# A Minibinder for a Phage Tail Assembly Chaperone

Target, a phage tail assembly chaperone protein or one domain of it: MPIAYTWQFDSLDVFPTYQTVTDAVESMHWRLTADDGLGHQAQAYGEQKTGPIDVNDFIPYDDLTLADVQGWCETQMGPDLDAVKAVLVGQINEQISPTVVSLPPPW

Starting binder, 67 residues: SNFIIFIAIFNDDSGGSPEEQYEAFLRNAFRAYEAAEKEGDEKLAEALRSLIESTLRQYLEWLEENQ

The predicted pose of the binder on its target:
């Protein structure tokens, strides 16, 4: 059963003016949801900086798509993305098969 | 640098308090770290160690600011 991952971005922080461009994204407030398709979900969220901004390969703010920002975020996260996914899978597994449960006394 | 704040659980209505969220995230991250070590996945284990350290720093800062 493959885990489905869905990205959302709650907001983007911008420099209103950066060198020659306007509203250059400086950081991305990301949210990543893992869903097993069987009623279990886990979500992480955080802030990822875009890194160095290349004004010569710039997408105007109003032209940005989810795919553009997701691509930047995944690239800048690098190996951290796999770590986040592993944590989310672990959380789903805990929902399915908790490591510790509470039972009433048997008497 | 990466900055990861919280994990929320959707199959019940509650993500819990910020303290519960930080602690749940760290528990899951340590479990994932142990699994990566056991499987010999050194790159994943290294990334998980870094994630744990960042999250722990964030949690400690949050505690300082909210005490």
């Amino acid at each position: 059963m493959p885990i489905a991952y869905t990205w959302q971005f709650d907001s983007l922080d911008v420099f209103p003016t950066y060198q020659t461009v306007t509203d250059a994204v400086e950081s991305m407030h990301w949210r990543l949801t893992a869903d097993d398709g069987l009623g279990h979900q886990a979500q992480a969220y955080g802030e990822q900086k875009t890194g160095p901004i290349d004004v010569n390969d710039f997408i105007p703010y109003d032209d940005l798509t989810l795919a553009d920002v997701q691509g930047w975020c995944e690239t800048q996260m690098g190996p951290d993305l796999d770590a986040v996914k592993a944590v989310l899978v672990g959380q789903i597994n805990e929902q399915i098969s908790p490591t510790v449960v509470s039972l009433p006394p048997p008497w | 640098s990466n900055f990861i704040i919280f994990i929320a659980i959707f199959n019940d209505d509650s993500g819990g308090s910020p303290e519960e969220q930080y602690e749940a995230f760290l528990r899951n991250a340590f479990r994932a770290y142990e699994a990566a070590e056991k499987e010999g996945d050194e790159k994943l284990a290294e990334a998980l160690r870094s994630l744990i350290e960042s999250t722990l720093r964030q949690y400690l800062e949050w505690l300082e600011e909210n005490q």

The site combines a target strand, Gln43 to Lys49, with a helical face that includes Asp80, Ala83, Val87 and Gln91. The binder lays its N-terminal loop along the strand and two helices against the helical face. Structures and outcomes alike are computed, not measured. Each mutant is made from, and compared with, the best design so far, called the working design.

## Around target Gln91 and the strand edge

The first mutant is Ile9Ser/Asn28Asp. Binder Ile9, in the loop, packs against target Gln91, to which Asn28 of helix 1 hydrogen-bonds. Should both substitutions be made, recognition of the target is predicted to improve, and this becomes the working design. Ser9 has no steady contact, Asp28 keeps the hydrogen bond, and binder Asn2 gains one through backbone to target Gln48. A carboxylate may suit the glutamine amide, but neither substitution is tested alone.

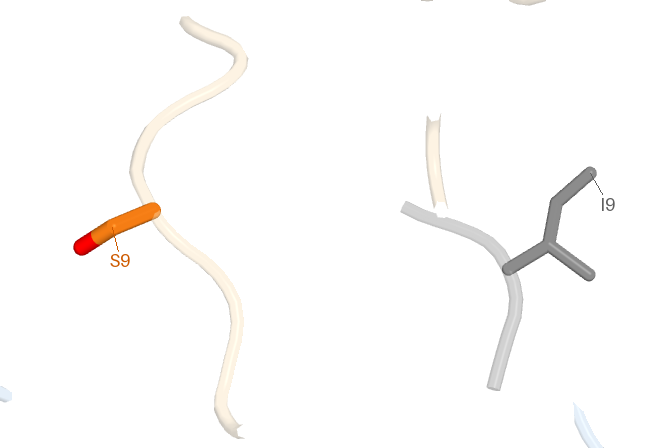
Ile9Ser, with the old side chain gray and the new orange; target residues, blue elsewhere, are too distant to appear. Dashes in these pictures mark polar contacts in a single prediction; the text follows the consensus of the predictions, so the two can differ.

Ile5Lys/Ala8Gly alters the loop, where Ile5 grazes target Tyr45 and Gly46, and Ala8 makes a backbone hydrogen bond to Tyr45. The predicted binding outcome is a wash, so the working design stands. Lys5 brushes target Glu47, Gly8 makes only faint contacts, and binder Asn2 loses its backbone bonds, apparently at little net cost.

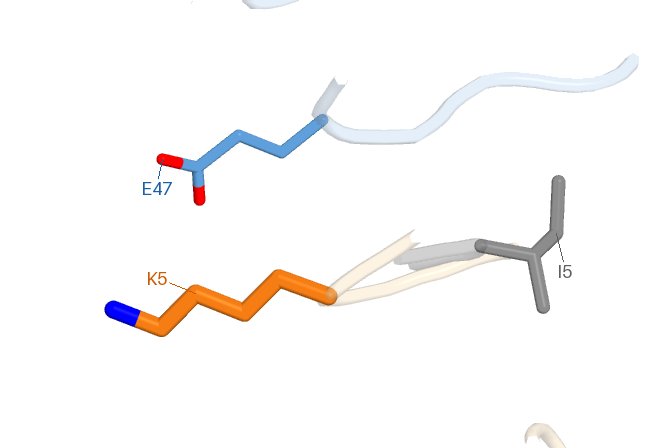
Ile5Lys beside target Glu47, with the old binder overlaid on the new pose.

In Phe6Tyr/Phe25Ile/Asp28Glu/Ala29Ile, Phe6 starts lightly against the target strand. On helix 1, Phe25 packs against target Val87, Ala29 grazes it, and Asp28 bonds to target Gln91. With the working design as baseline, the set lowers predicted affinity and is dropped. Tyr6 pairs with target Tyr45 and Ile29 reaches Val87, but Ile25 loses contact and the longer Glu28 loses the hydrogen bond. Those losses plausibly outweigh the gains.

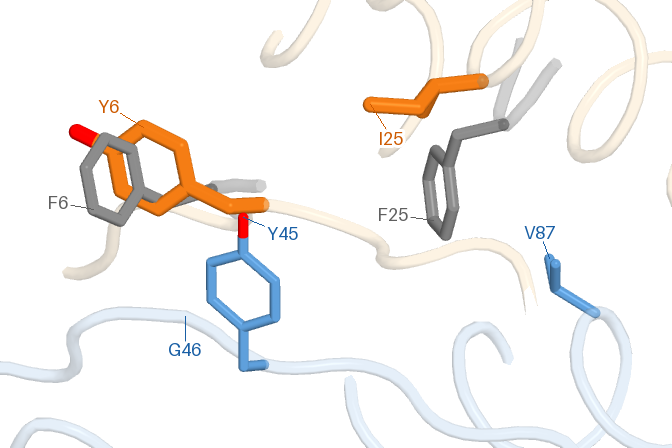
Phe6Tyr and Phe25Ile with target Tyr45, Gly46 and Val87.

## The loop and the helical face

Asn2Ala/Leu44Glu replaces Asn2, which makes backbone bonds to target Gln48 and Lys49, and Leu44 of helix 2, which rests on target Asp82 and Ala86. The takeaway is that predicted binding deteriorates sharply, and the pair is discarded. Both new residues are barely in contact. Glu44 probably suits this patch poorly, bringing negative charge toward an aspartate in place of nonpolar packing.

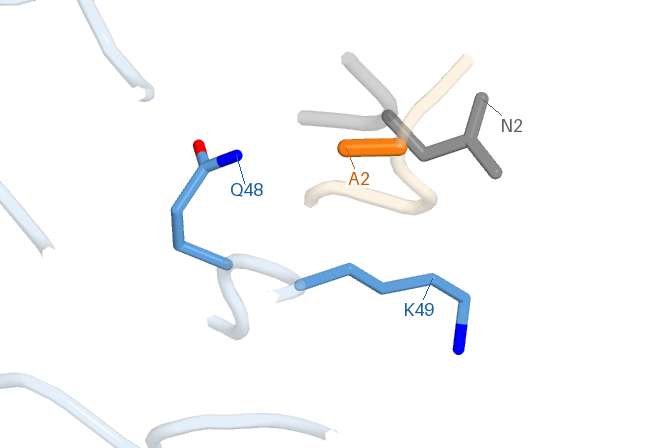
Asn2Ala with target Gln48 and Lys49.

Phe10Tyr/Leu48Lys changes a loop residue that skims target Gln43 and Tyr45, and a helix 2 residue seated on target Ala83. In binding the target, this mutant is expected to be far inferior to the working design, which stays. It cannot be placed on the target with confidence. Burying lysine's charge against an alanine is a plausible cause, though Tyr10 may contribute.

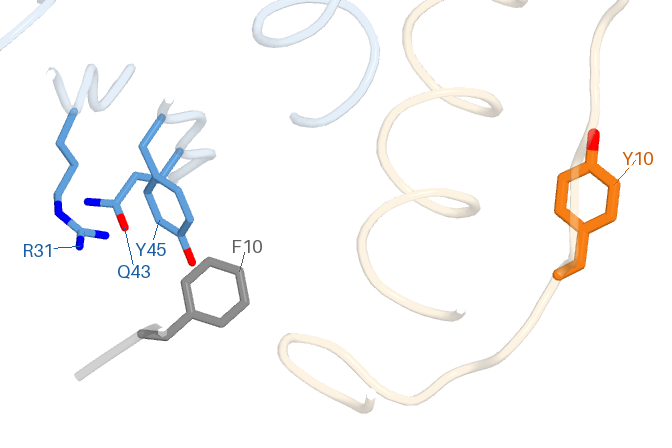
Phe10Tyr, overlaid on the earlier pose, with target Arg31, Gln43 and Tyr45.

Ala29Met/Ala32Trp enlarges two helix 1 alanines at target Val87, which Ala29 grazes and Ala32 packs against. With these substitutions, predicted recognition deteriorates greatly, so neither is kept. Both new side chains pack on Val87, but the pose shifts, and binder Asn2 and Asp28 lose their hydrogen bonds. The bulk seems to pry the binder out of position.

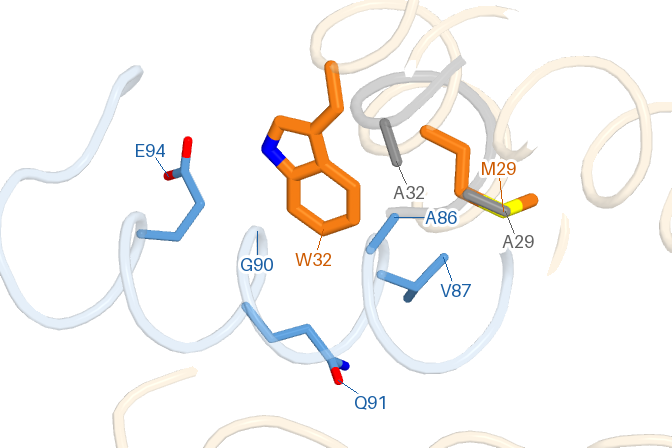
Ala32Trp and Ala29Met with target Ala86, Val87, Gly90, Gln91 and Glu94.

## Aromatic and charged positions

Phe3Gly/Phe6Asp/Phe10Pro/Ser54Lys removes three loop phenylalanines and changes a helix 2 serine with no steady contact. Phe3 packs against target Gln48, Met77 and Asp80, while the other two skim the strand. The predicted outcome is a gain, making this the working design. In a shifted pose, Gly3 pairs backbones with target Glu47, and Asp6 hydrogen-bonds to target His29 despite lying near the like-charged Glu47. Pro10 has no steady contact. Binder Lys54 and Asp12 form salt bridges with target Asp80 and Arg31, respectively. Charge pairing may help, although the substitutions cannot be credited separately.

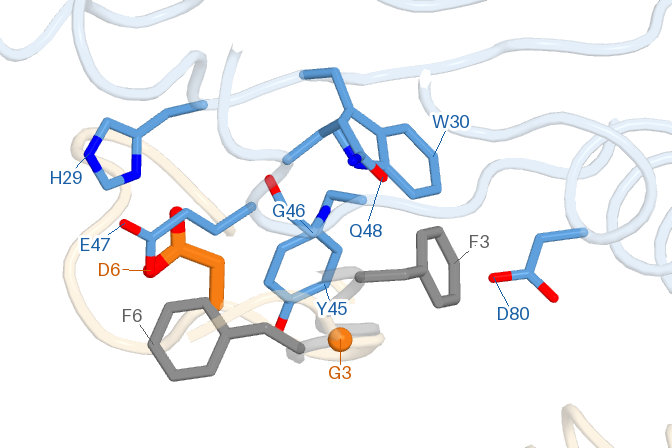
Phe6Asp and Phe3Gly with target His29, Trp30, Tyr45 to Gln48, and Asp80.

Asp28Tyr/Leu48Ile replaces the helix 1 partner of target Gln91 and the helix 2 partner of target Ala83. Against the working design, it lowers predicted affinity and is set aside. Ile48 still meets Ala83, and Tyr28 lies across target Gly90, Gln91 and Glu94 without the hydrogen bond. The pose moves and binder Asp12 loses its salt bridge. Broader packing may be poor compensation for these polar contacts.

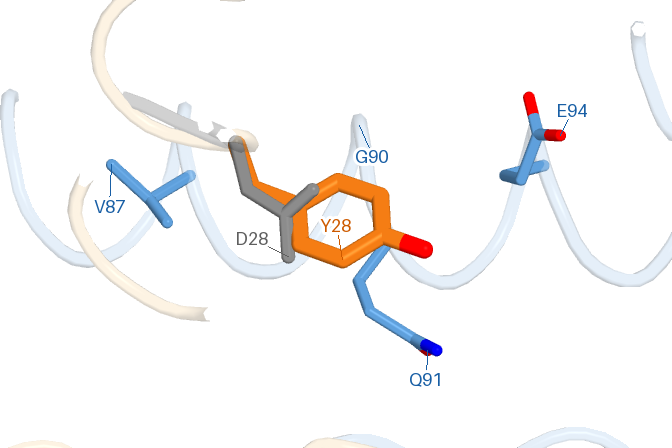
Asp28Tyr with target Val87, Gly90, Gln91 and Glu94.

## The middle of the loop

In Ala8Gly/Leu56Arg, Ala8 only brushes target His29, and Leu56 of helix 2 has no steady contact. Here predicted binding holds steady, and the working design is retained. Neither new residue engages the target. Binder Asp13 takes over from Asp12 in the salt bridge to target Arg31, presumably an even exchange.

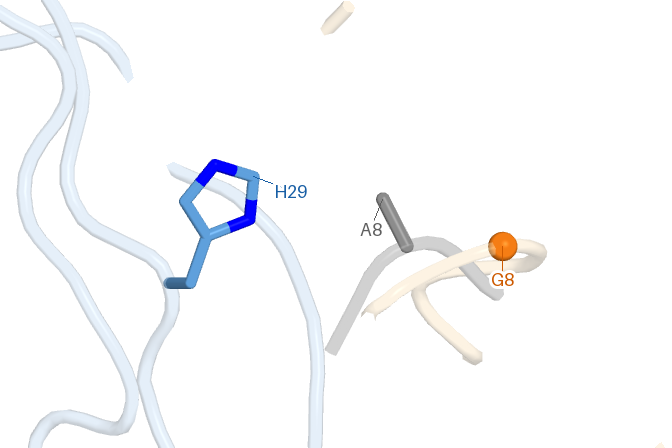
Ala8Gly near target His29.

Ile5Lys/Ala8Gly returns in the new background, where Ile5 pairs backbones with target Tyr45 and packs against it, and Ala8 grazes target His29. The mutant is predicted to bind on par with the working design and is not adopted. The loop slides, so that Lys5 pairs with target Glu47 and Gly8 with Tyr45, while binder Asp12 loses its salt bridge. The two alignments appear comparable.

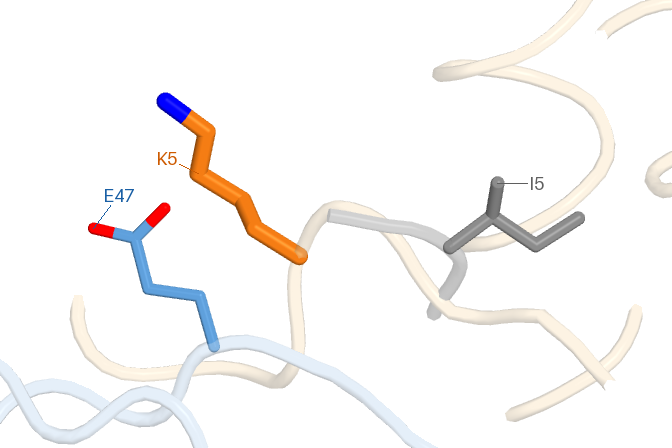
Ile5Lys and target Glu47, with the old binder superimposed on the new pose.

Ala8Gly/Asn11Pro alters two loop residues that lightly touch target His29 and Arg31, respectively. Should it be made, recognition is expected to continue essentially unaltered, leaving the working design in place. Gly8 has no steady contact. Pro11 packs against target Arg31 and Tyr45, perhaps offsetting the loss of binder Asp12's salt bridge.

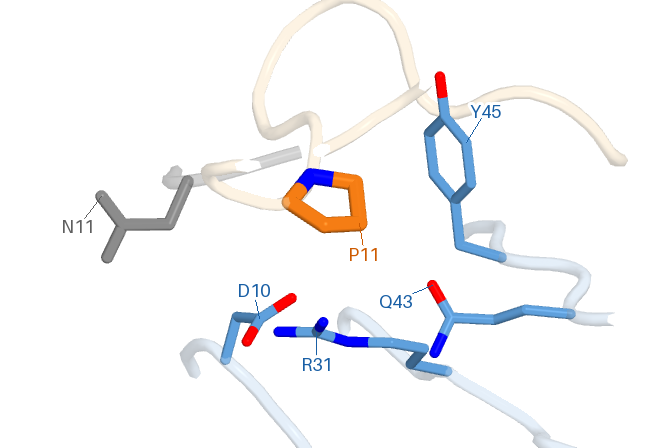
Asn11Pro with target Asp10, Arg31, Gln43 and Tyr45.

Ile5Lys/Tyr22Lys replaces Ile5, still paired with target Tyr45, and a helix 1 tyrosine with no steady contact. The computed binding outcome is a gain, and the mutant becomes the working design. The pose shifts: Lys5 pairs with and packs against target Glu47, binder Gly3 pairs with target Lys49, and binder Asn2 bonds to target Gln48 and Asp80. Lysine suits an acidic neighbor, yet Ile5Lys made no clear difference alongside Ala8Gly. Keeping Ala8 or adding Lys22 may matter, though Lys22 has no steady contact to explain a role.

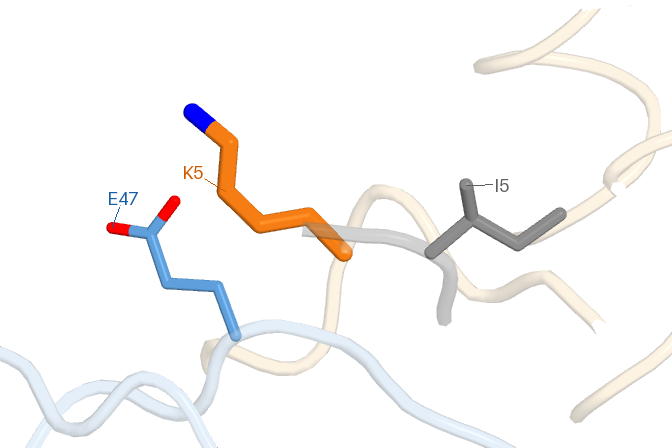
Ile5Lys at target Glu47, with the old binder laid over the new pose.

## The paired strand and its flanking helices

Asn2Ser/Ile7Met/Ala32Leu/Leu44Phe spans the loop and both helices. Asn2 bonds to target Gln48 and Asp80, Ile7 packs against target Trp30, Ala32 against target Val87, and Leu44 against target Asp82 and Ala86. The set greatly lowers predicted affinity and is rejected. Leu32 and Phe44 both meet Ala86, but Ser2 and Met7 lose contact, and binder Gly3 and Lys5 come unpaired. Larger helix residues may displace a loop that has also lost its anchors.

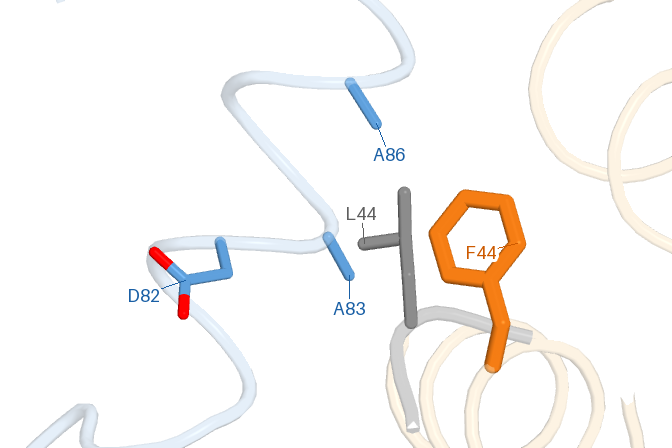
Leu44Phe with target Asp82, Ala83 and Ala86.

In Ser9Thr/Leu48Lys, Ser9 begins hydrogen-bonded to target Gln91 and the backbone of target Gln43, and Leu48 sits on target Ala83. The takeaway is a steep fall in predicted binding, so the working design stays. No reliable pose emerges. Both Lys48 mutants behave this way, which casts suspicion on the charge without isolating it.

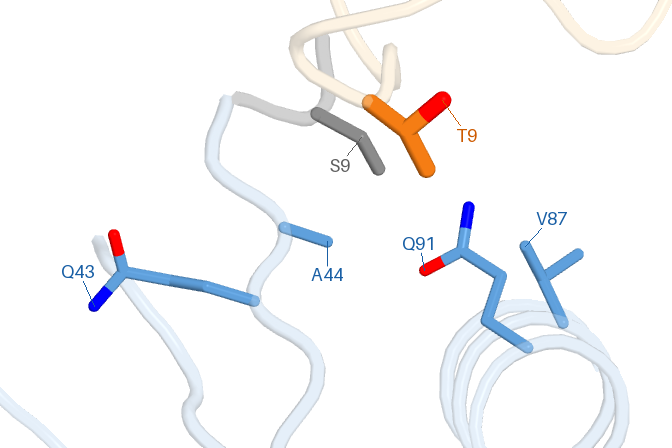
Ser9Thr with target Gln43, Ala44, Val87 and Gln91.

Ile4Val/Lys5Val/Ile7Pro/Ser9Ala changes loop residues that engage, in order, target Asp80, Glu47, Trp30, and Gln43 with Gln91. Its predicted binding is far inferior to the working design's, and it is abandoned. The pose shifts, all four new residues merely graze the strand region, and binder Gly3 and Ala8 lose their backbone pairing. Proline lacks a backbone NH and alanine a hydroxyl, so both may undermine this arrangement.

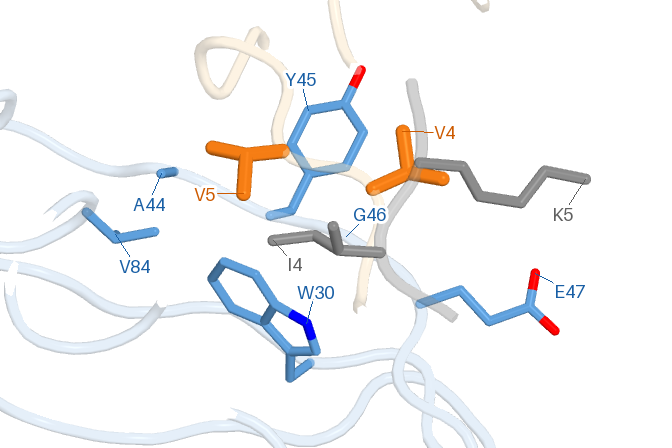
Ile4Val and Lys5Val with target Trp30, Ala44 to Glu47, and Val84, the old binder overlaid on the new pose.

Asn2Tyr/Lys5His/Asp6Leu/Leu51Trp replaces Asn2, bonded to target Gln48 and Asp80; Lys5 and Asp6, both beside target Glu47; and Leu51 of helix 2, on target Ala83. With these changes, recognition is predicted to deteriorate markedly, and none is kept. Tyr2 makes only faint contacts, while His5, Leu6 and Trp51 pack against target Tyr45, Trp30 and Asp80, respectively. Relieving the like-charge pairing at position 6 apparently cannot make up for the lost hydrogen bonds.

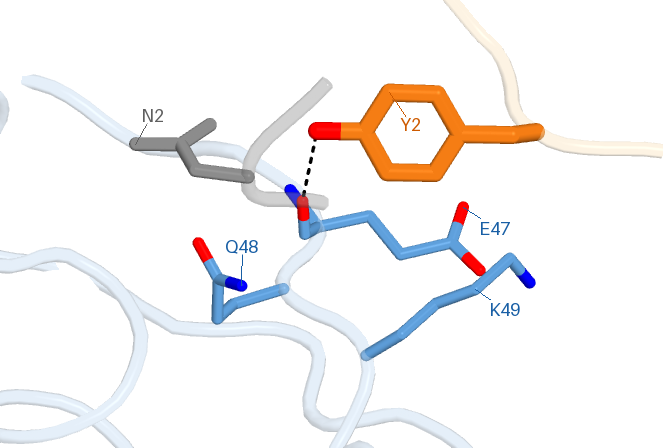
Asn2Tyr with target Glu47, Gln48 and Lys49, the old binder overlaid on the new pose.

## What the target asks of a binder

The best design carries Phe3Gly/Ile5Lys/Phe6Asp/Ile9Ser/Phe10Pro/Tyr22Lys/Asn28Asp/Ser54Lys and is predicted to bind far better than the start, with a confidently modelled interface.

Its sequence is: SNGIKDIASPNDDSGGSPEEQKEAFLRDAFRAYEAAEKEGDEKLAEALRSLIEKTLRQYLEWLEENQ

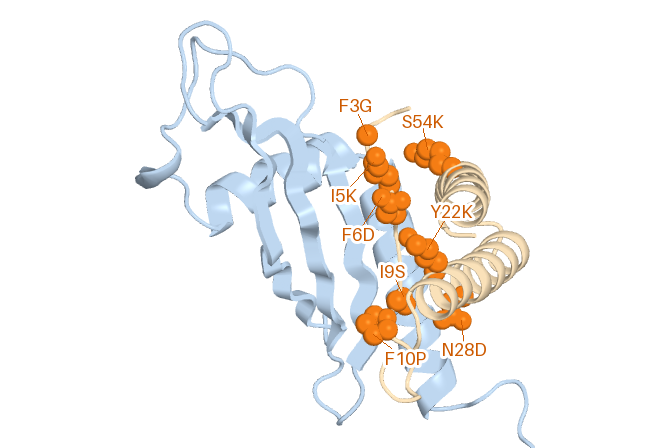
The final complex, with the target pale blue, the binder pale orange and the substituted side chains as orange spheres.

The predictions favor a loop that pairs with the target strand, joining binder Gly3, Lys5 and Ala8 to target Lys49, Glu47 and Tyr45. Polar Asn2 and Ser9 secure its ends, and nonpolar Ile7 covers target Trp30.

On the helical face, they favor close nonpolar packing: binder Phe25 and a small Ala32 on target Val87, Leu44 on target Ala86, and Leu48 and Leu51 on target Ala83. Around this patch, binder Asp28 hydrogen-bonds to target Gln91, while binder Arg31 and Lys54 form salt bridges with target Glu94 and Asp80.

Although the substitutions are only seen in combination, the predictions argue against charge at binder positions 44 and 48, extra bulk at 29 and 32, longer side chains at 28, and changes that strip the hydrogen bonds from positions 2 and 9.